The target is an AcrR family transcriptional regulator from Pseudomonadota.

Target sequence: MAAATSTREEVVDTLMQVFRDYGYDGASLSILSEATGLGRSSLYHYFPNGKSDMGTAVLLRAGEFVRDNMLAPLAAQGDPRARMQAFAAALDTFYAGGKNACLTNVFAVGEAGDLFGKRLGERLQILINALADVAHEAGFADADARRRAEDVVISIHGALVVSHAMGDTAIFRRVVGELAERLLGE

Starting binder sequence: MSPELEKKLSDIFKEMFADKDVSAPDLDEILSSLLELSKKAVDKGMTEEQTIKFFEKLLEFAAYVY

The two are predicted to dock like this:
Amino acid sequence: MAAATSTREEVVDTLMQVFRDYGYDGASLSILSEATGLGRSSLYHYFPNGKSDMGTAVLLRAGEFVRDNMLAPLAAQGDPRARMQAFAAALDTFYAGGKNACLTNVFAVGEAGDLFGKRLGERLQILINALADVAHEAGFADADARRRAEDVVISIHGALVVSHAMGDTAIFRRVVGELAERLLGE
Amino acid sequence: MSPELEKKLSDIFKEMFADKDVSAPDLDEILSSLLELSKKAVDKGMTEEQTIKFFEKLLEFAAYVY
Repeated sequence: MAAATSTREEVVDTLMQVFRDYGYDGASLSILSEATGLGRSSLYHYFPNGKSDMGTAVLLRAGEFVRDNMLAPLAAQGDPRARMQAFAAALDTFYAGGKNACLTNVFAVGEAGDLFGKRLGERLQILINALADVAHEAGFADADARRRAEDVVISIHGALVVSHAMGDTAIFRRVVGELAERLLGE
Repeated sequence: MSPELEKKLSDIFKEMFADKDVSAPDLDEILSSLLELSKKAVDKGMTEEQTIKFFEKLLEFAAYVY
């Protein structure tokens, strides 16, 4: 019986989930092979340098989502609160309502940190800058806009950690629902 | 979106990725994505200047992967 062939996108989405579940260092080639249904030779065909190429592919895939669905609404024109609502909706999708682990934590420490930590820091800085621009457009002074933008990013990551540790996604959903007020409120 | 604006955005893209080691199919995919978002932005009333700034912000984010 012929097995269905996964697309490269489907393989990368599976790799992303494995890295979220096990961490980068904890995701052995055996675990990655089992999860994708691909033998080692097939994995190395798609990812010649092994796990580091898989990590790069996951970051590219995640980056496309963030760019298109989070950064684009923030960079657009129009009502700052509506743009923040679009951003919050994309966060909810990206983290499956709080069920998925933070990719920053997955790739910021250990071997992953050495390989990917700078890229993650630069991406977070661009996201913070985009949020600060929204707050500045709404009338907040540069220093205040930046502190508010940083607080938004901090609260997202804190909510993921706390929600995951407590097994309660309601915390994440509440924090995400309050992000527009955190950035733009008085 | 006018052909003149589309060419301008494509030129900005090519300059950003000129020194990057990225396959031709991947470059085409990234550019197509960014142009599609820019076309939607123009359709929603963004000016040429606003659309260029929008595109540049998204392009900068994309370039930090490569």

All structures and binding outcomes here are computed predictions, and none is an experimental measurement.

## Trial 1

The binder receives K57I, L58E and Y64V, all in helix 3. K57 forms a salt bridge with target D133 and rests against A75, L58 contacts target R67, L71 and A72, and Y64 lies along target E122 and I126.

This variant's predicted binding is far weaker than that of the running best, the starting design. No reliable bound arrangement emerges. Losing the salt bridge, placing a charge beside nonpolar residues and shrinking the tyrosine could each contribute.

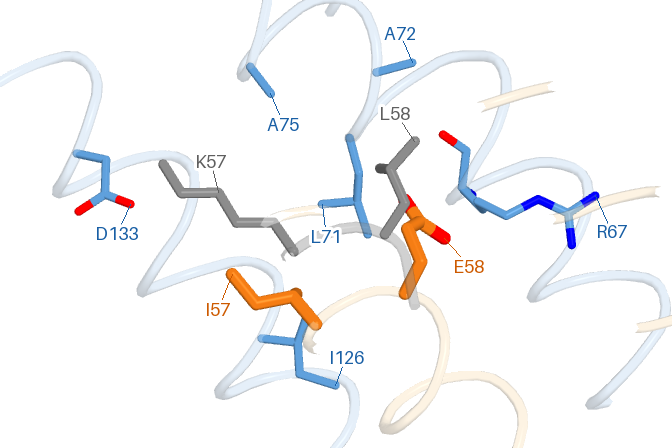
Binder swaps L58E and K57I near target R67, L71, A72 and D133, with old side chains gray, new ones orange and target residues blue. These views use one predicted model apiece and draw its polar contacts as dashes; only those that persist from model to model count as bonds in the text.

## Trial 2

K57T alone replaces the binder lysine that reaches target D133 and A75.

The variant is predicted to be a much weaker binder than the running best, and it cannot be placed on the target with confidence. Threonine, like isoleucine, is short, uncharged and branched near the backbone, so the likely cost is the salt bridge, perhaps along with some helix stability.

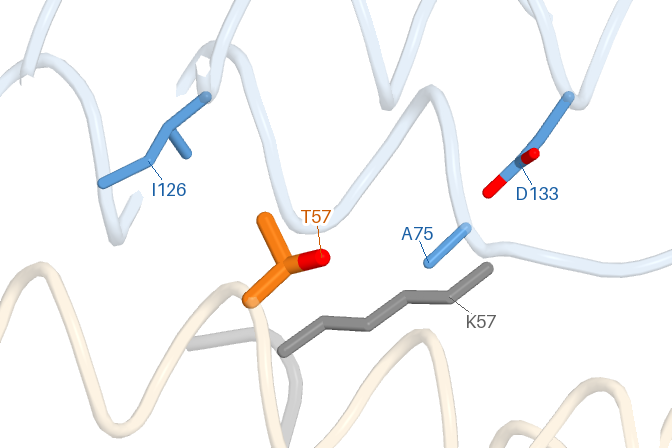
Binder swap K57T with target A75, I126 and D133.

## Trial 3

Q50M, F54N, F61L and Y64H alter binder helix 3. Q50 hydrogen-bonds to target Q77, and F54 covers target A72, A75 and A76. F61 sits among target G63, V66, R67, L71, R123 and I126, while Y64 touches E122 and I126.

The prediction is a large regression from the running best, with no dependable binding geometry. Three large rings shrink and a hydrogen-bonding group disappears together, so no single swap can be blamed.

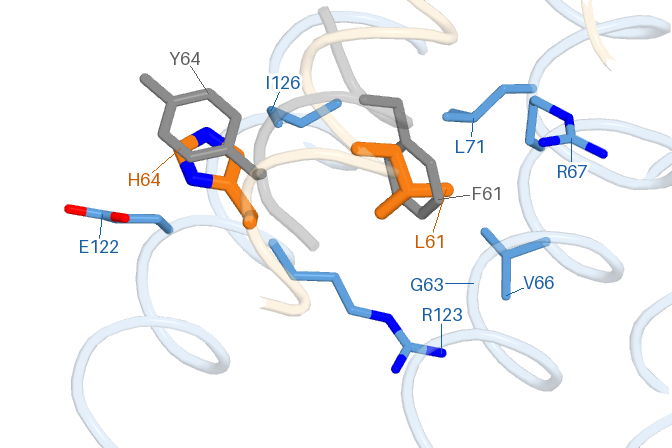
Binder swaps F61L and Y64H among target V66, R67, L71, E122, R123 and I126.

## Trial 4

L34W changes a leucine in binder helix 2 that leans on target R67.

The expected effect is that binding gets much weaker, and the complex has no well-defined structure. The bulky indole may crowd R67 or the binder's neighboring helix.

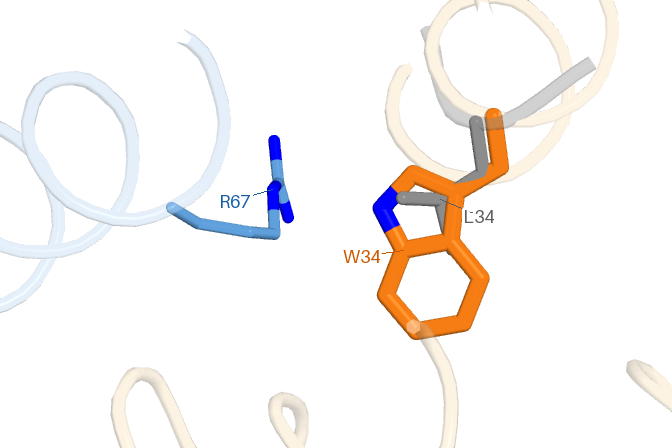
Binder swap L34W beside target R67.

## Trial 5

V65A trims a residue near the end of binder helix 3, where valine contacts target L60 and R123.

Relative to the running best, V65A is predicted to make a better binder, and it is carried forward. A65 still touches L60 but loses R123, while binder M46 gains contact with target A76. Alanine suits a helix better than valine does, and its small size may let this helix settle more comfortably on the target.

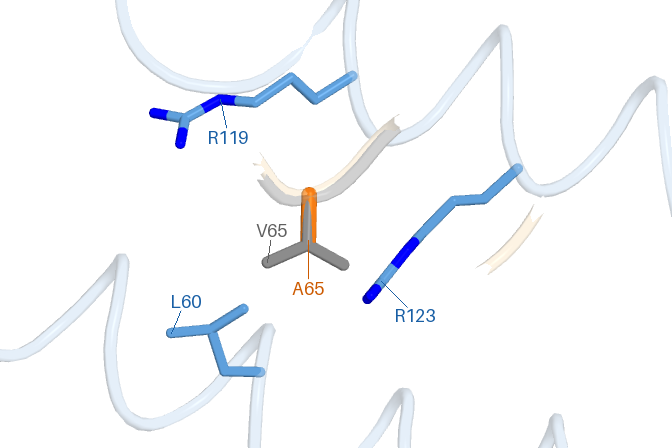
Binder swap V65A with target L60, R119 and R123.

## Trial 6

A24E, S33A and A41Q fall in binder helix 2, and Y64K in helix 3. A24 and A41 have no consistent target contact, S33 grazes target R67, and Y64 rests on target E122 and I126.

This variant is predicted to bind far less strongly than the running best, and its placement is uncertain. Y64K alters the most direct contact, but the earlier contacts do not establish which swap is responsible.

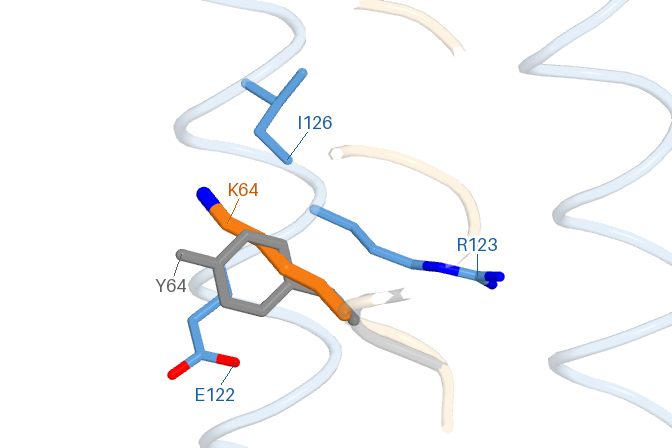
Binder swap Y64K, overlaid on the earlier design's pose, with target E122, R123 and I126.

## Trial 7

The swaps are L34Y, F54Y and L58M. Binder L34 touches target R67, F54 covers target A72, A75 and A76, and L58 meets target R67, L71 and A72.

Modelled binding is far weaker than that of the running best, and no trustworthy complex results. A ring at 34 may cause crowding, as suspected for tryptophan. The added hydroxyl at 54 may also suit the alanine patch poorly.

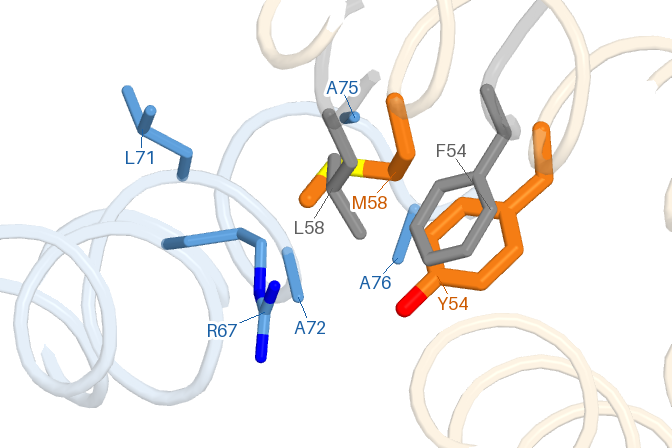
Binder swaps L58M and F54Y against target R67, L71, A72, A75 and A76.

## Trial 8

This trial combines E29M, L37D and F61L. In binder helix 2, E29 lies near the like-charged target E64, and L37 contacts target D68 and A72. F61 occupies the site lined by target G63, V66, R67, L71, R123 and I126.

The variant is expected to be a weaker binder than the running best. It is modelled in a different orientation, in which M29 and D37 make no lasting contact and L61 reaches only L71. Leucine probably underfills the site, and D37 may be repelled by D68, outweighing any relief from removing E29.

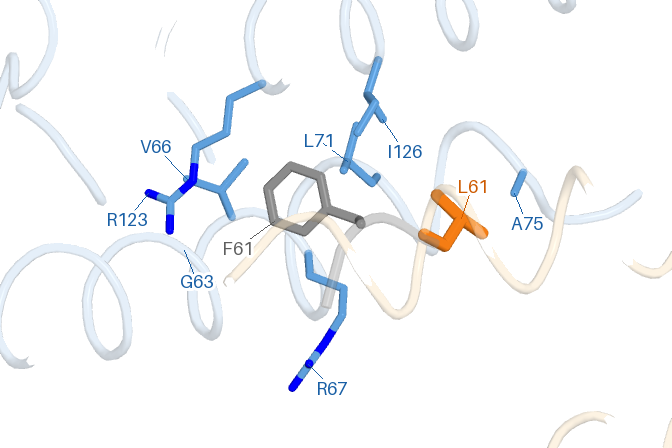
Binder swap F61L with target G63, V66, R67, L71, R123 and I126.

## Trial 9

E29Y, S33A and A41Q all lie in binder helix 2. E29 faces the negative charge of target E64, S33 brushes target R67, and A41 has no regular partner.

The prediction is an improvement on the running best, and all three swaps are kept. Y29 lies against E64 and hydrogen-bonds to it, Q41 reaches target A76, and A33 still only brushes R67. Binder K57 loses its contact with target A75.

Replacing repulsion with a hydrogen bond is a plausible source of the gain, though E29Y is not tested alone. S33A and A41Q, both present in trial 6, are evidently tolerable in this combination.

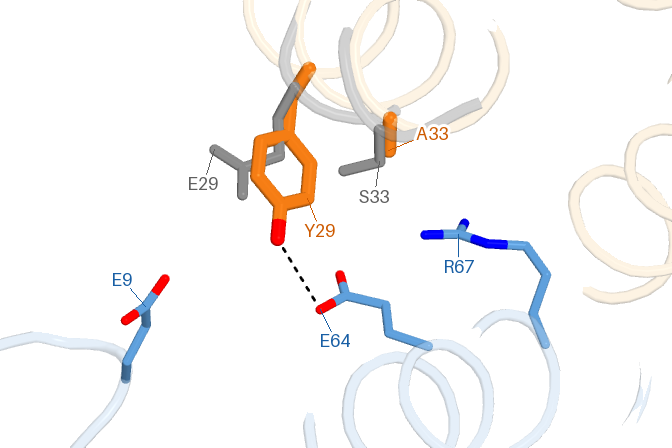
Binder swaps E29Y and S33A near target E9, E64 and R67.

## Trial 10

The binder takes L27S, F54I, Y64F and Y66I. L27, in helix 2, makes no stable target contact. F54 lies over the alanine patch around target A72 and A75, Y64 meets target E122 and I126, and the terminal Y66 touches target L60.

The predicted effect is much weaker binding, with no convincing position on the target. Isoleucine may cover the patch less well than phenylalanine, and L27S might loosen the binder's fold, but these effects cannot be separated.

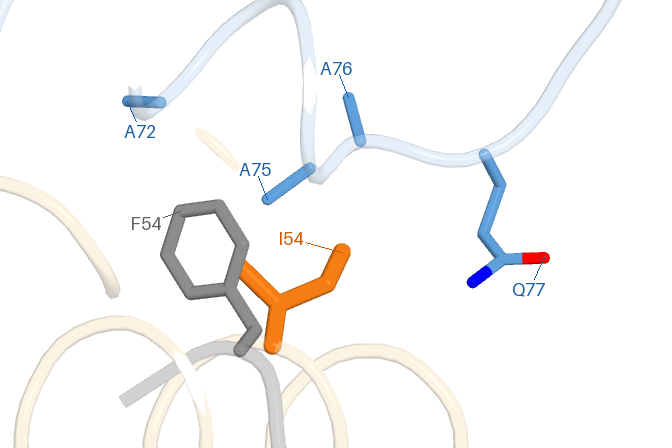
Binder swap F54I with target A72, A75, A76 and Q77.

## Trial 11

I30V, A62V and A65V each introduce a valine. Binder I30 (helix 2) and A62 (helix 3) only skim target R67. A65 touches target L60, and its backbone hydrogen-bonds to target R119.

Relative to the running best, these swaps are predicted to make a poorer binder. V30 still skims R67, V62 presses against it, and V65 adds target R123 to the contacts at 65. However, binder Y29 loses its hydrogen bond to target E64. As in trial 5, valine at 65 touches more yet belongs to the less favored design, perhaps because it strains the helix.

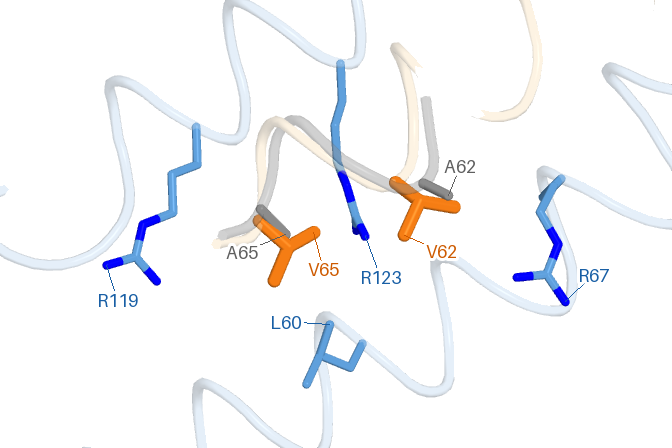
Binder swaps A65V and A62V with target L60, R67, R119 and R123.

## Trial 12

The swaps are D21K, F61W, A62D and Y64K. Binder D21 sits in a loop with no persistent target contact, and A62 makes glancing contact with target R67. F61 fills the site between target G63, V66, R67, L71, R123 and I126, and Y64 rests on target E122 and I126.

This variant is predicted to bind more strongly, and it becomes the running best. W61 keeps the phenylalanine's contacts and adds hydrogen bonds to the backbone of G63 and, through its own backbone, to R123. D62 forms a salt bridge with R67, which binder L34 no longer touches. K64 retains both of the tyrosine's partners, and K21 makes no steady contact.

The indole NH and the new charge pair are plausible contributors, though neither is isolated. Lysine at 64 is workable here, so it need not explain trial 6.

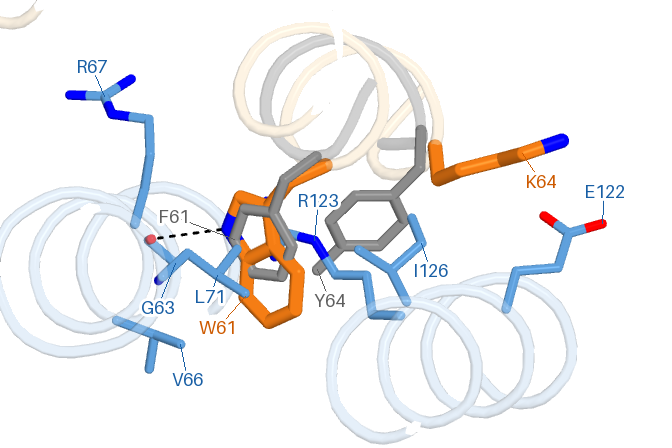
Binder swaps F61W and Y64K among target G63, V66, R67, L71, E122, R123 and I126.

## Trial 13

M16V changes a residue in binder helix 1 that has no consistent contact with the target.

Computed binding is far weaker than that of the running best, and the variant finds no reliable placement. Interface contacts do not explain this. Methionine may support the fold that presents the other two helices.

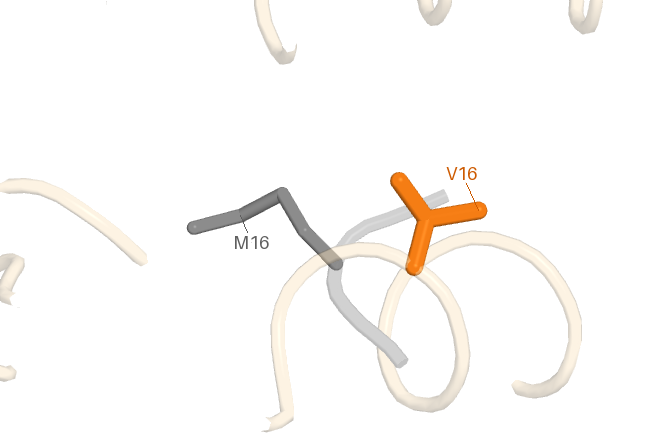
Binder swap M16V, with no target residue close enough to draw.

## Trial 14

This trial makes Y29H, W61F and A65V. Binder Y29 lies against target E64 and hydrogen-bonds to it, W61 hydrogen-bonds to target G63 and R123, and the A65 backbone bonds to target R119.

The variant is predicted to be a weaker binder than the running best. H29 keeps the hydrogen bond but loses the broader contact with E64. F61 keeps its neighbors but loses both hydrogen bonds. V65 retains the R119 bond and touches target L60 and R123. The result fits a preference for tryptophan at 61, but valine at 65 could also account for it.

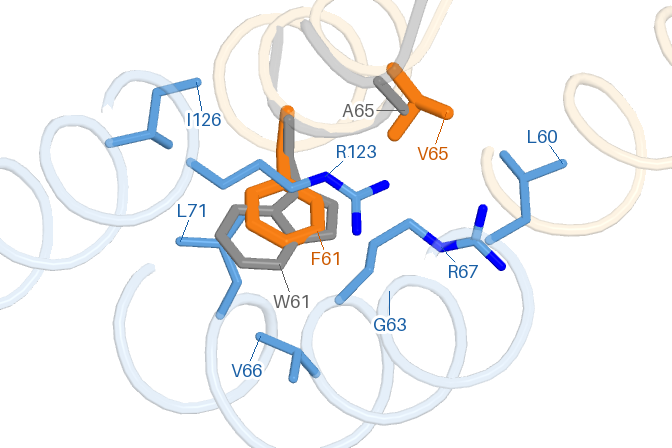
Binder swaps W61F and A65V with target L60, G63, V66, R67, L71, R123 and I126.

## Trial 15

The swaps are L37R, W61E and A65Y. Binder L37 contacts target D68, W61 fills the site around target V66, L71 and I126, and A65 makes its backbone bond to target R119.

The prediction is a large regression from the running best, with no credible bound structure. Glutamate would put a charge in a largely nonpolar site, and tyrosine adds bulk where alanine is favored over valine. Arginine could in principle pair with D68, but any such benefit is hidden here.

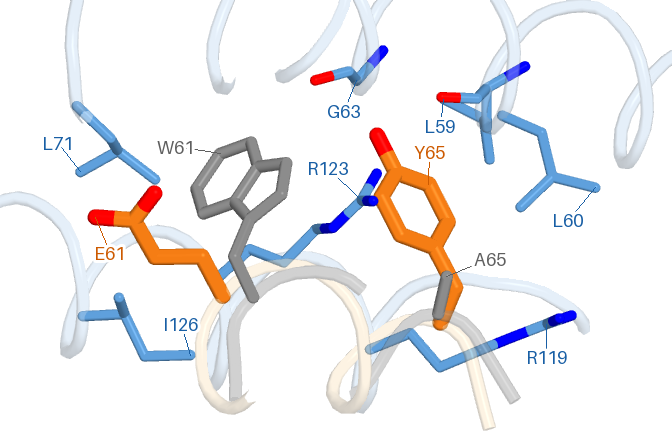
Binder swaps W61E and A65Y, overlaid on the earlier design's pose, with target L60, G63, L71, R119, R123 and I126.

## Trial 16

A24Q changes a residue in binder helix 2 with no regular target partner.

The expected effect is that binding gets neither stronger nor weaker, so the running best stands. Q24 also makes no lasting contact, which suggests that this position has room for a neutral polar side chain.

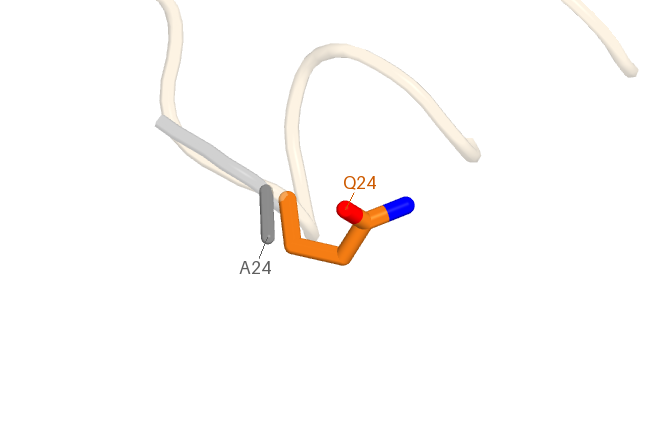
Binder swap A24Q, with no target residue close enough to draw.

## What the target favors

The overall best design comes from trial 12 and carries D21K, E29Y, S33A, A41Q, F61W, A62D, Y64K and V65A. It is predicted to bind far better than the starting design, with a confidently modelled interface.

Final binder sequence: MSPELEKKLSDIFKEMFADKKVSAPDLDYILSALLELSKKQVDKGMTEEQTIKFFEKLLEWDAKAY

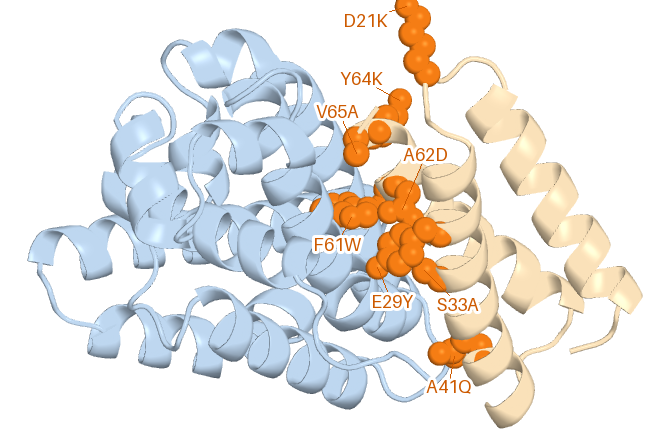
The whole final complex, with the target pale blue, the binder pale orange and side chains that differ from the start as orange spheres.

The predictions favor an interface carried by binder helix 3. At its center is a large aromatic at 61, tryptophan in the best design, set against target G63, V66, R67, L71, R123 and I126. Nonpolar F54 and L58 cover the stretch around target L71, A72 and A75. Around them, binder K57 pairs with target D133, D62 with target R67, and Q50 with target Q77. A long side chain at 64 lies along target E122 and I126, and a small alanine suits 65. From helix 2, Y29 offers target E64 a neutral hydrogen-bond donor, and L37 rests on target D68.

Single swaps argue most clearly against threonine at 57, tryptophan at 34, valine at 65 and valine at 16, even though 16 lies outside the interface. Combined swaps suggest, less firmly, avoiding small or charged residues at 61, replacements for F54 and L58, and acidic residues facing target E64 or D68.